# Mutating a minibinder against a viral autophagy-related protein

The surface this binder covers is built from a helix, a neighboring strand and the loops around them, with hydrophobic side chains lying among lysines and arginines. It belongs to an autophagy-related protein from a viral metagenome. The binder has 75 residues, forming three helices and a C-terminal tail.

Target sequence: MTDAAYKALDFFEHGKVYFTKKILFKDRHSFEKRSSEANKIMEKYSNRIPVICECIGEGLPKIDRNKYLAPSDLSMAQFLYVIRKRIKIKPEQSIYIFVGNSVVVAGCQTIGTVYEHHKDLDGFLYTYYSGENTFG

Starting binder: NIKRFLAKIYKALGGNEIKFLDALIEIFKYLERYKKENPELSKEVQKDIDSTDKVIMEVIDEILIFYGDGSSSSQ

Backbone model:
């Protein structure tokens, strides 16, 4: 793939993001409110991880609950299965889960391990789902 | 009823939330396979499966969903 092709794709996707950007949890709530909430939870529950799960793509239903307090030893596979069941996607539909800065993680990893490596500065673990695998 | 059955499973697993979630997920997988292998299910059986799915998701919500500002022990 040529450099020109990569630059054109990058421009198109960035322009798309600016025009179709959804109102996400970070857009709805200030850093201080998010950080205060995550800190309060982590102080009260030592083995629980505050997780946000939001839709970032087209063609999949919005999840009706985007905030979770997940046991730290819950696997990503268990979490993903519950998310898939909650949004009731058809068997032929693909779903991709992204963590933090668009990283795909192994399903056998626990939420606690994923949190250690990918938590946001505000103390939440952000997860996103899409019907499209952007950049493969 | 379904809730009492699930409560017995939870107790049998020693109150272990992770093992309980595994059991709930296995029930989901079983029901999905059953529907796929039996496409001519009666309306009553289909309704019972859907009702069971709903109850299981409600139980999972009690484990996973973050209510209020994170201090909700009573809902």
């Amino acid at each position: 793939m040529t450099d020109a092709a990569y630059k054109a794709l990058d421009f198109f996707e960035h322009g798309k993001v600016y025009f179709t950007k959804k109102i996400l949890f970070k857009d709805r709530h200030s850093f201080e409110k998010r950080s205060s909430e995550a800190n309060k939870i982590m102080e009260k529950y030592s083995n629980r991880i505050p997780v946000i799960c939001e839709c970032i793509g087209e063609g999949l239903p919005k999840i009706d609950r985007n905030k979770y307090l997940a046991p730290s030893d819950l696997s990503m596979a268990q979490f993903l299965y519950v998310i898939r069941k909650r949004i009731k996607i058809k068997p032929e539909q693909s779903i991709y889960i992204f963590v933090g800065n668009s990283v795909v993680v192994a399903g056998c990893q626990t939420i606690g391990t994923v949190y250690e490596h990918h938590k946001d500065l505000d103390g939440f673990l952000y997860t996103y789902y899409s019907g499209e695998n952007t950049f493969g | 009823n379904i809730k009492r059955f699930l409560a017995k499973i939870y107790k049998a697993l020693g109150g272990n939330e992770i093992k309980f979630l595994d059991a709930l997920i296995e029930i989901f997988k079983y029901l999905e396979r059953y529907k796929k292998e039996n496409p001519e299910l009666s309306k009553e059986v289909q309704k019972d499966i859907d009702s069971t799915d709903k109850v299981i998701m409600e139980v999972i919500d009690e484990i996973l969903i973050f209510y209020g500002d994170g201090s909700s022990s009573s809902q």

All structures and outcomes here are a model's predictions, plausible but untested by experiment.

At the start, binder helix 2 lies against target L74, Q78 and Y81. Helix 3 covers target V82, pairs acidic side chains with target K85 and R86, and ends in a backbone hydrogen bond to target L69. Each variant is made from the current lead and compared with it, beginning with the starting binder. Mutations always refer to the binder.

## Variant 1: I56→A, F66→W, S72→P

Binder F66, just past helix 3, packs against target Y68, while I56 and S72 make no steady contact. Predicted affinity is essentially unchanged, and the starting binder remains the lead.

W66 reaches target E37, I41, P50, K67, Y68, L69 and F124, and forms a backbone hydrogen bond with K67. However, binder E32 loses its salt bridge to target K85. That loss, or a cost from the other mutations, may offset the larger ring's contribution.

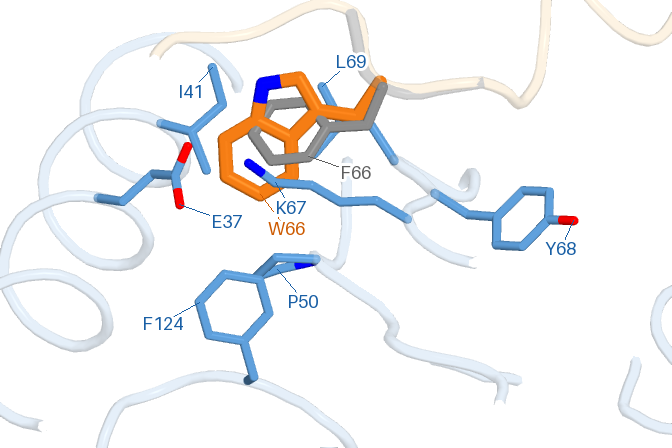
F66→W beside target I41, P50, L69 and F124, with the old side chain in gray, the new one in orange and target residues in blue. These views use one predicted model apiece and draw its polar contacts as dashes; the text counts only contacts that most of the models share.

## Variant 2: I2→P, I18→M, F66→R

Binder I18 packs on target D73 and L74 and hydrogen-bonds through the backbone to Q78. F66 rests on target Y68, and I2 lies outside the interface. The combination is computed to be unfavorable and is dropped.

R66 forms a salt bridge with target D64 but sits near the like charges of R65 and R86. M18 packs on target P71 and D73 without the hydrogen bond, and binder L64 loses its backbone bond to target L69. Repulsion and lost hydrogen bonds could both contribute.

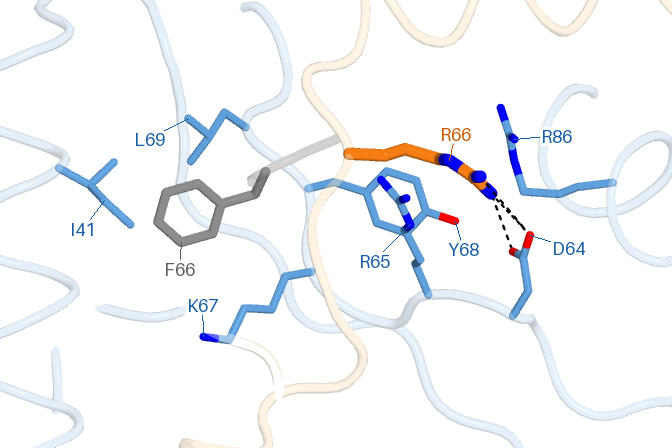
F66→R near target D64, R65, Y68 and R86.

## Variant 3: E17→G, F66→S

Binder E17 forms a salt bridge with target R48, and F66 contacts target Y68. Predicted affinity holds level, so the lead stays.

G17 makes no steady contact, while S66 packs on target R65 and Y68 and gains a backbone hydrogen bond to R65. Binder Y67 and D69 add backbone bonds to target N66, so the tail may compensate for the missing salt bridge.

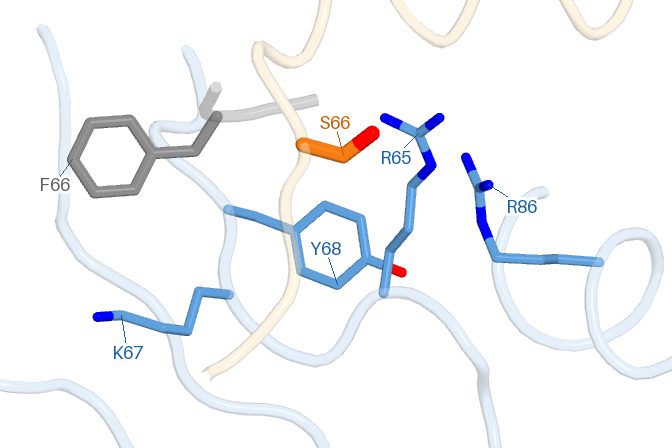
F66→S near target R65 and Y68, with the old binder superimposed on the new pose.

## Variant 4: K29→L, D61→K

Binder K29 packs against target Y81, and D61 pairs with target R86. Predicted affinity decreases sharply, and neither mutation is kept.

The model finds no reliable placement for the binder. Charge reversal is a plausible cause, since lysine would face a positive arginine, but the two mutations are not separated here.

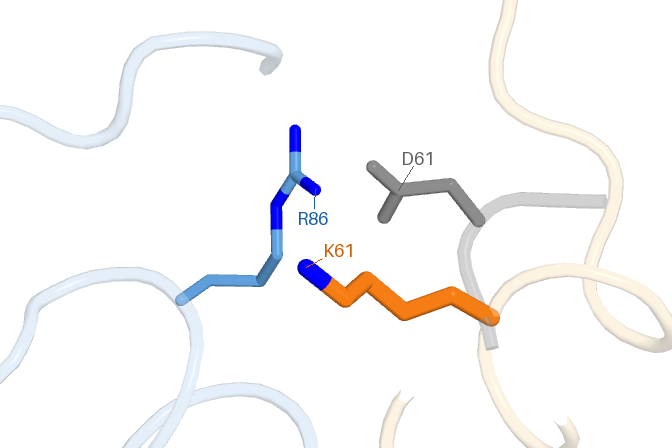
D61→K beside target R86.

## Variant 5: F66→W, S71→A, S74→N

Binder F66 touches target Y68, whereas S71 and S74 have no steady partners. Predicted affinity increases, and this variant becomes the current lead.

W66 makes the same broad contacts and backbone bond as in variant 1, while A71 and N74 make no steady contact. The large indole ring probably suits the hydrophobic patch formed by target I41, P50, L69 and F124. It is the likeliest source of the gain, although variant 1 suggests that accompanying mutations matter.

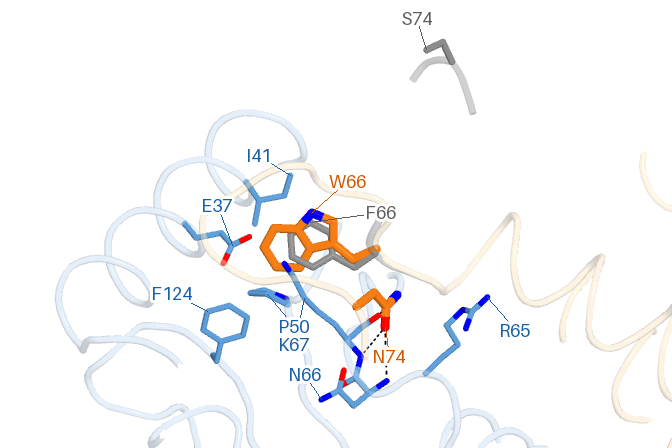
F66→W and S74→N, with target I41, P50, N66, K67 and F124.

## Variant 6: I25→Q, W66→F

Binder I25 packs on target Q78 and Y81, and W66 covers the patch just described. This pair is computed to be strongly unfavorable, leaving variant 5 in the lead.

F66 only grazes target L69. Q25 retains only target Y81, with which binder K29 loses contact. Giving up tryptophan probably explains part of the decline, and a polar amide within the packing face of helix 2 may add to it.

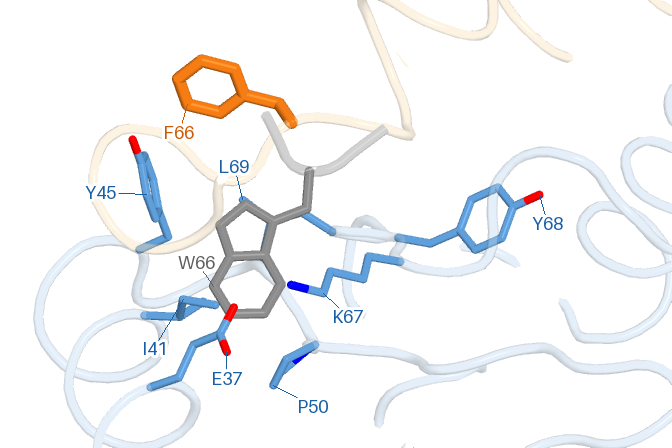
W66→F near target I41, P50, Y68 and L69.

## Variant 7: M57→Q, G68→E

Binder M57 lies against target K85 and R86, and G68 has no steady contact in the current lead. Predicted affinity decreases, so both mutations are discarded.

Q57 scarcely reaches either target residue, and E68 finds no partner. Lysine and arginine have hydrocarbon stems beneath their charges, which methionine probably covers better than glutamine does.

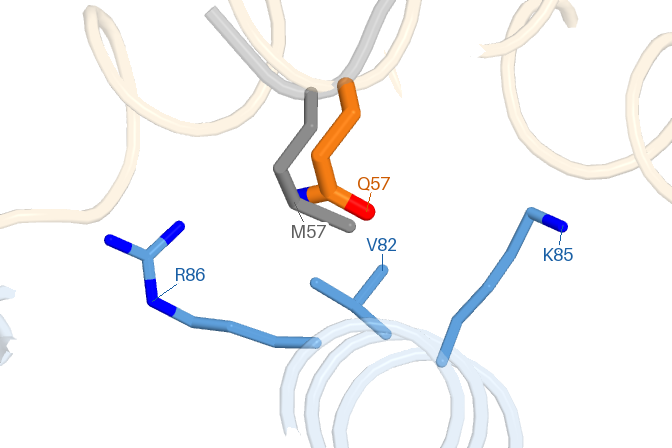
M57→Q beside target V82, K85 and R86.

## Variant 8: E17→D, S73→P

Binder E17 pairs with target R48, while S73 brushes target K67. The change is computed to be unfavorable and is not kept.

D17 preserves the salt bridge, and P73 makes no steady contact. These small differences do not explain the result.

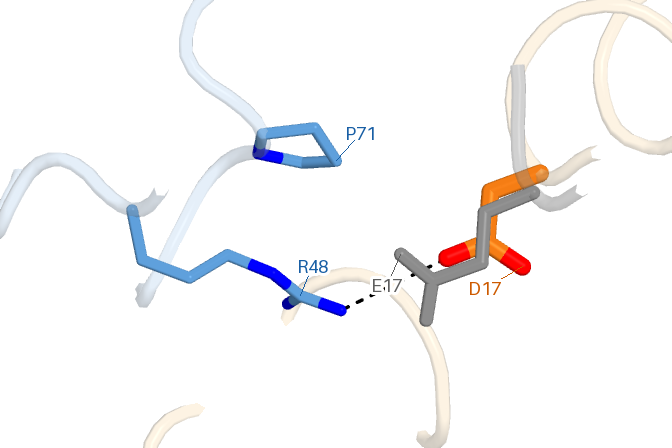
E17→D near target R48 and P71.

## Variant 9: N16→S, K29→L, S72→P

Binder N16 has no steady partner, K29 packs on target Y81, and S72 lightly touches target E37. Predicted affinity decreases, and the lead is unchanged.

L29 still packs on target Y81, while S16 and P72 make no steady contact, so the cause is unclear. Because the binder keeps a defined pose with L29, D61→K becomes the stronger suspect in variant 4.

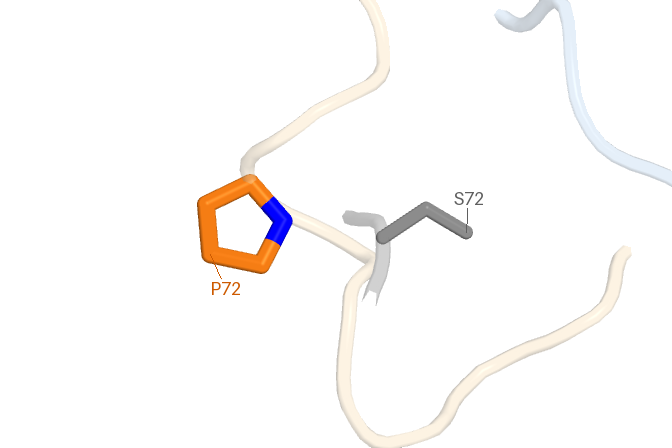
S72→P, with the old binder superimposed on the new pose and no target residue near enough to draw.

## Variant 10: E17→L, L64→Y

Binder E17 pairs with target R48. L64 packs on target A70 and V82 and shares a backbone hydrogen bond with L69. A large decrease in predicted affinity rules this variant out.

The binder shifts on the target. L17 cannot form the salt bridge, Y64 packs on target P71 without the backbone bond, and binder W66 loses target E37 and I41. Since variant 3 tolerates losing E17, the bulky tyrosine is the likelier disruption.

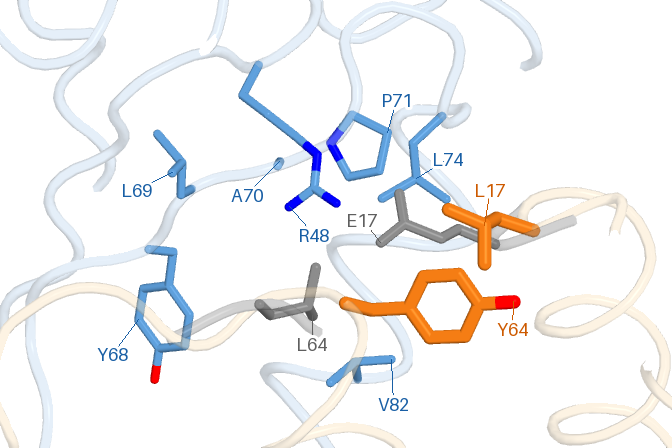
L64→Y and E17→L, with target R48, L69, A70, P71 and V82.

## Variant 11: D22→T, F28→L

Binder D22 hydrogen-bonds to target Q78, and F28 packs on target Y81 and K85. Together these mutations are computed to be favorable, giving a new lead.

T22 keeps the hydrogen bond, and L28 packs on target Y81 alone. Binder L21 gains contact with target P71, and binder E32 now hydrogen-bonds to target Y81. The smaller leucine may let helix 2 settle more closely, though neither mutation is tested alone.

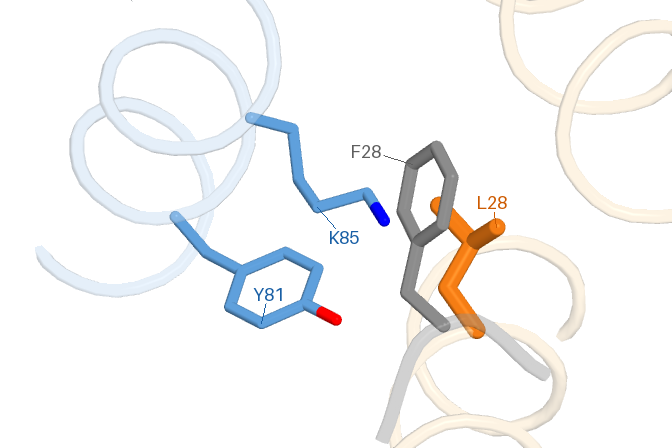
F28→L beside target Y81 and K85.

## Variant 12: E32→W, I65→Q, Q75→T

Binder E32 hydrogen-bonds to target Y81, I65 packs on target R65 and Y68, and Q75 has no steady partner. Predicted affinity decreases, so variant 11 remains the lead.

W32 packs on target P91 instead, while Q65 and T75 make only glancing contacts. Binder W66 loses its backbone bond to target K67 and its packing on Y68. Isoleucine at 65 may therefore help hold the neighboring tryptophan in place.

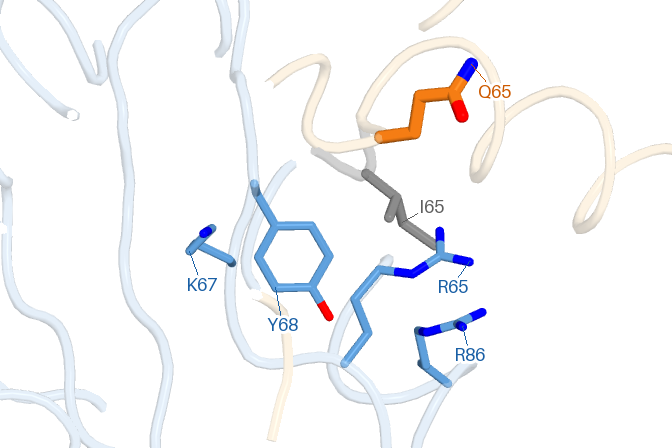
I65→Q near target R65, K67 and Y68.

## Variant 13: K29→V, D61→Y, Q75→K

Binder K29 rests on target Y81, D61 pairs with target R86, and Q75 is free of steady contacts. The set is computed to be unfavorable and is dropped.

V29 keeps its packing, and K75 finds no partner. Y61 hydrogen-bonds to target D64 and Y68 and packs against them, R65 and R86. The salt bridge disappears, however, as does the bond from binder T22 to target Q78. The added contacts apparently do not repay these losses.

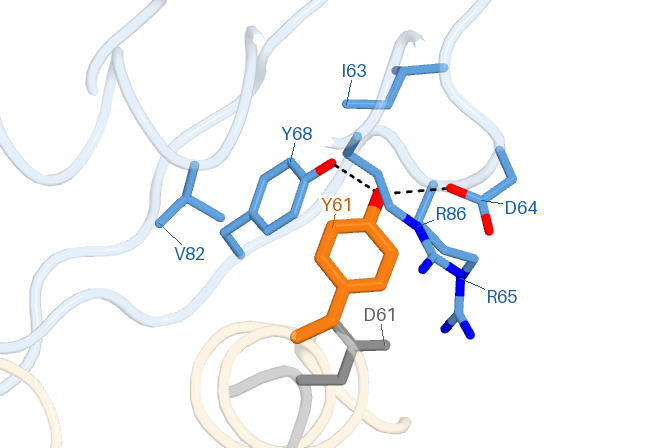
D61→Y among target D64, R65, Y68 and R86.

## Variant 14: Y67→G, G68→E

Binder Y67 just brushes target R65, and G68 has no steady contact. Predicted affinity stays about the same, as does the choice of lead.

Neither new residue steadily engages the target, suggesting that these side chains contribute little. The tolerance of E68 here also points toward M57→Q as the cost in variant 7.

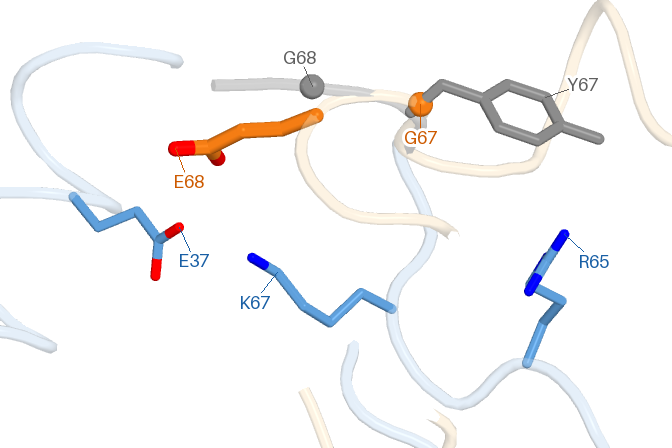
G68→E and Y67→G near target E37, R65 and K67.

## Variant 15: L21→K, L28→F

Binder L21 packs on target P71 and L74, and L28 on target Y81. The pair is computed to be highly unfavorable and is discarded.

No dependable pose emerges. Earlier leads accommodate F28, so the more probable cause is K21, which would press a charge against two nonpolar side chains.

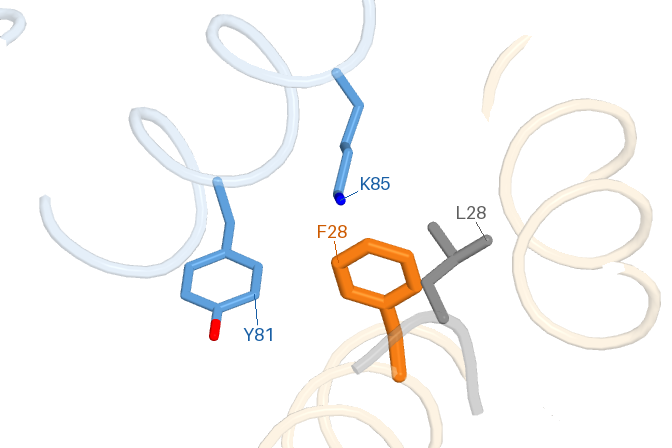
L28→F beside target Y81 and K85.

## Variant 16: I25→H, K29→Y, L64→W

Binder I25 packs on target Q78, Y81 and V82, and K29 on Y81. L64 contacts target V82 and bonds to the backbone of L69. Predicted affinity decreases steeply, and the lead is retained.

The model cannot place this binder with confidence. Three new rings may overcrowd the interface, which would agree with the effect of tyrosine at 64 in variant 10, but no single mutation can be blamed.

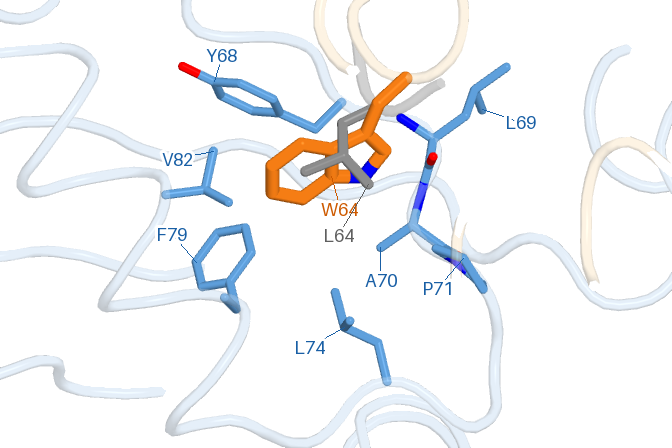
L64→W among target L69, A70, L74, F79 and V82.

## Variant 17: L21→I, E32→Q

Binder L21 covers target P71 and L74, while E32 hydrogen-bonds to target Y81. The mutations are computed to be roughly neutral and are not adopted.

I21 keeps only target L74, and Q32 makes slight contact with target Y81. Position 21 thus seems to accept another branched hydrophobic residue, and the hydrogen bond at 32 appears dispensable.

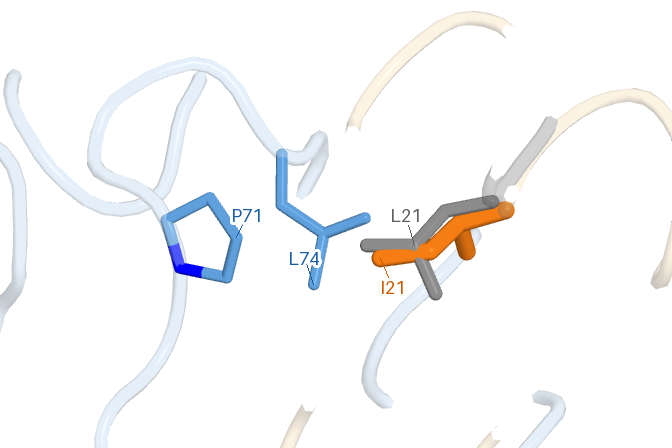
L21→I beside target P71 and L74.

## Variant 18: L64→M, A71→G

Binder L64 packs on target V82 and bonds to the backbone of L69, whereas A71 has no steady partner. Predicted affinity decreases, leaving variant 11 as the lead.

M64 keeps the backbone bond and reaches target Y68, L74, F79 and V82, while G71 makes no steady contact. Wider packing does not account for a decline. Both new residues are more flexible, so ordering them may carry a cost.

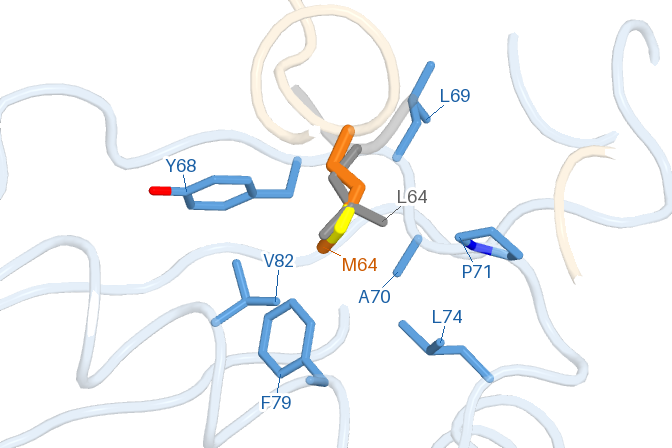
L64→M among target Y68, L74, F79 and V82.

## Variant 19: T22→S, D61→E

Binder T22 hydrogen-bonds to target Q78, and D61 forms a salt bridge with target R86. Predicted affinity increases, and this variant takes the lead.

S22 preserves the hydrogen bond. E61 keeps the salt bridge and also packs against target R86, probably because glutamate is one methylene longer. In the tail, binder N74 gains packing on target K67, and Q75 gains a backbone hydrogen bond to target R28. The benefit cannot be assigned to one mutation.

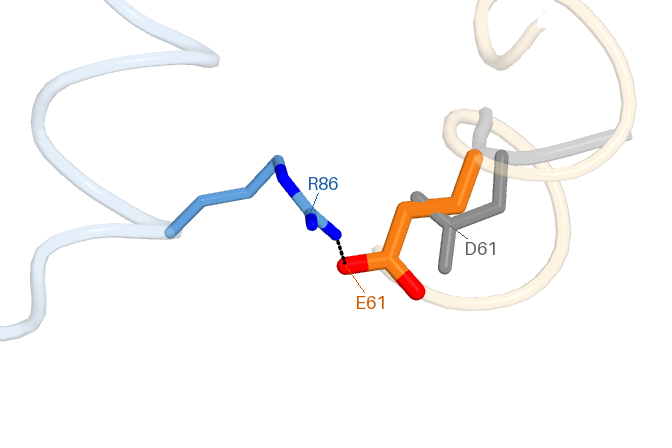
D61→E beside target R86.

## What this target wants from a binder

Variant 19 is the best design overall, with a confidently modelled interface and a large increase in predicted affinity over the start. It carries D22→S, F28→L, D61→E, F66→W, S71→A and S74→N.

Final binder: NIKRFLAKIYKALGGNEIKFLSALIEILKYLERYKKENPELSKEVQKDIDSTDKVIMEVIEEILIWYGDGASSNQ

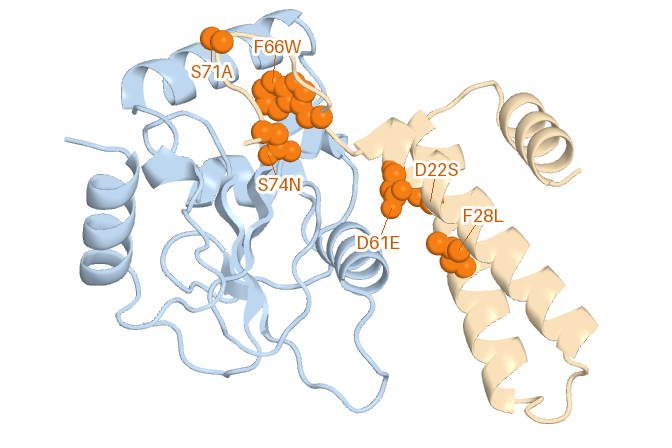
The final complex, with the target in pale blue, the binder in pale orange and side chains that differ from the start as orange spheres.

The predictions favor a hydrophobic center with well-matched sizes. On binder helix 2, this means leucine or isoleucine at 21 against target L74, isoleucine at 25 against target Q78, Y81 and V82, and leucine at 28 against Y81. On helix 3, it means methionine at 57 along target K85 and leucine at 64 beside target V82, with its backbone bonded to L69. In the tail, tryptophan at 66 covers target I41, P50, L69 and F124, apparently supported by isoleucine at 65.

Around this center, the predictions favor a small hydrogen-bonding side chain at binder position 22 for target Q78 and an acid at 61 for target R86, with glutamate in the best design. The side chains at binder positions 32, 67 and 68 appear less demanding.

The modelled results argue against positive charge near target R86, charged or polar replacements at binder positions 21, 25, 57 and 65, and aromatic rings at 64. Most of these mutations occur in combination, so each preference remains an inference. Extra contacts do not guarantee higher predicted affinity, especially when they come at the expense of an existing salt bridge or hydrogen bond.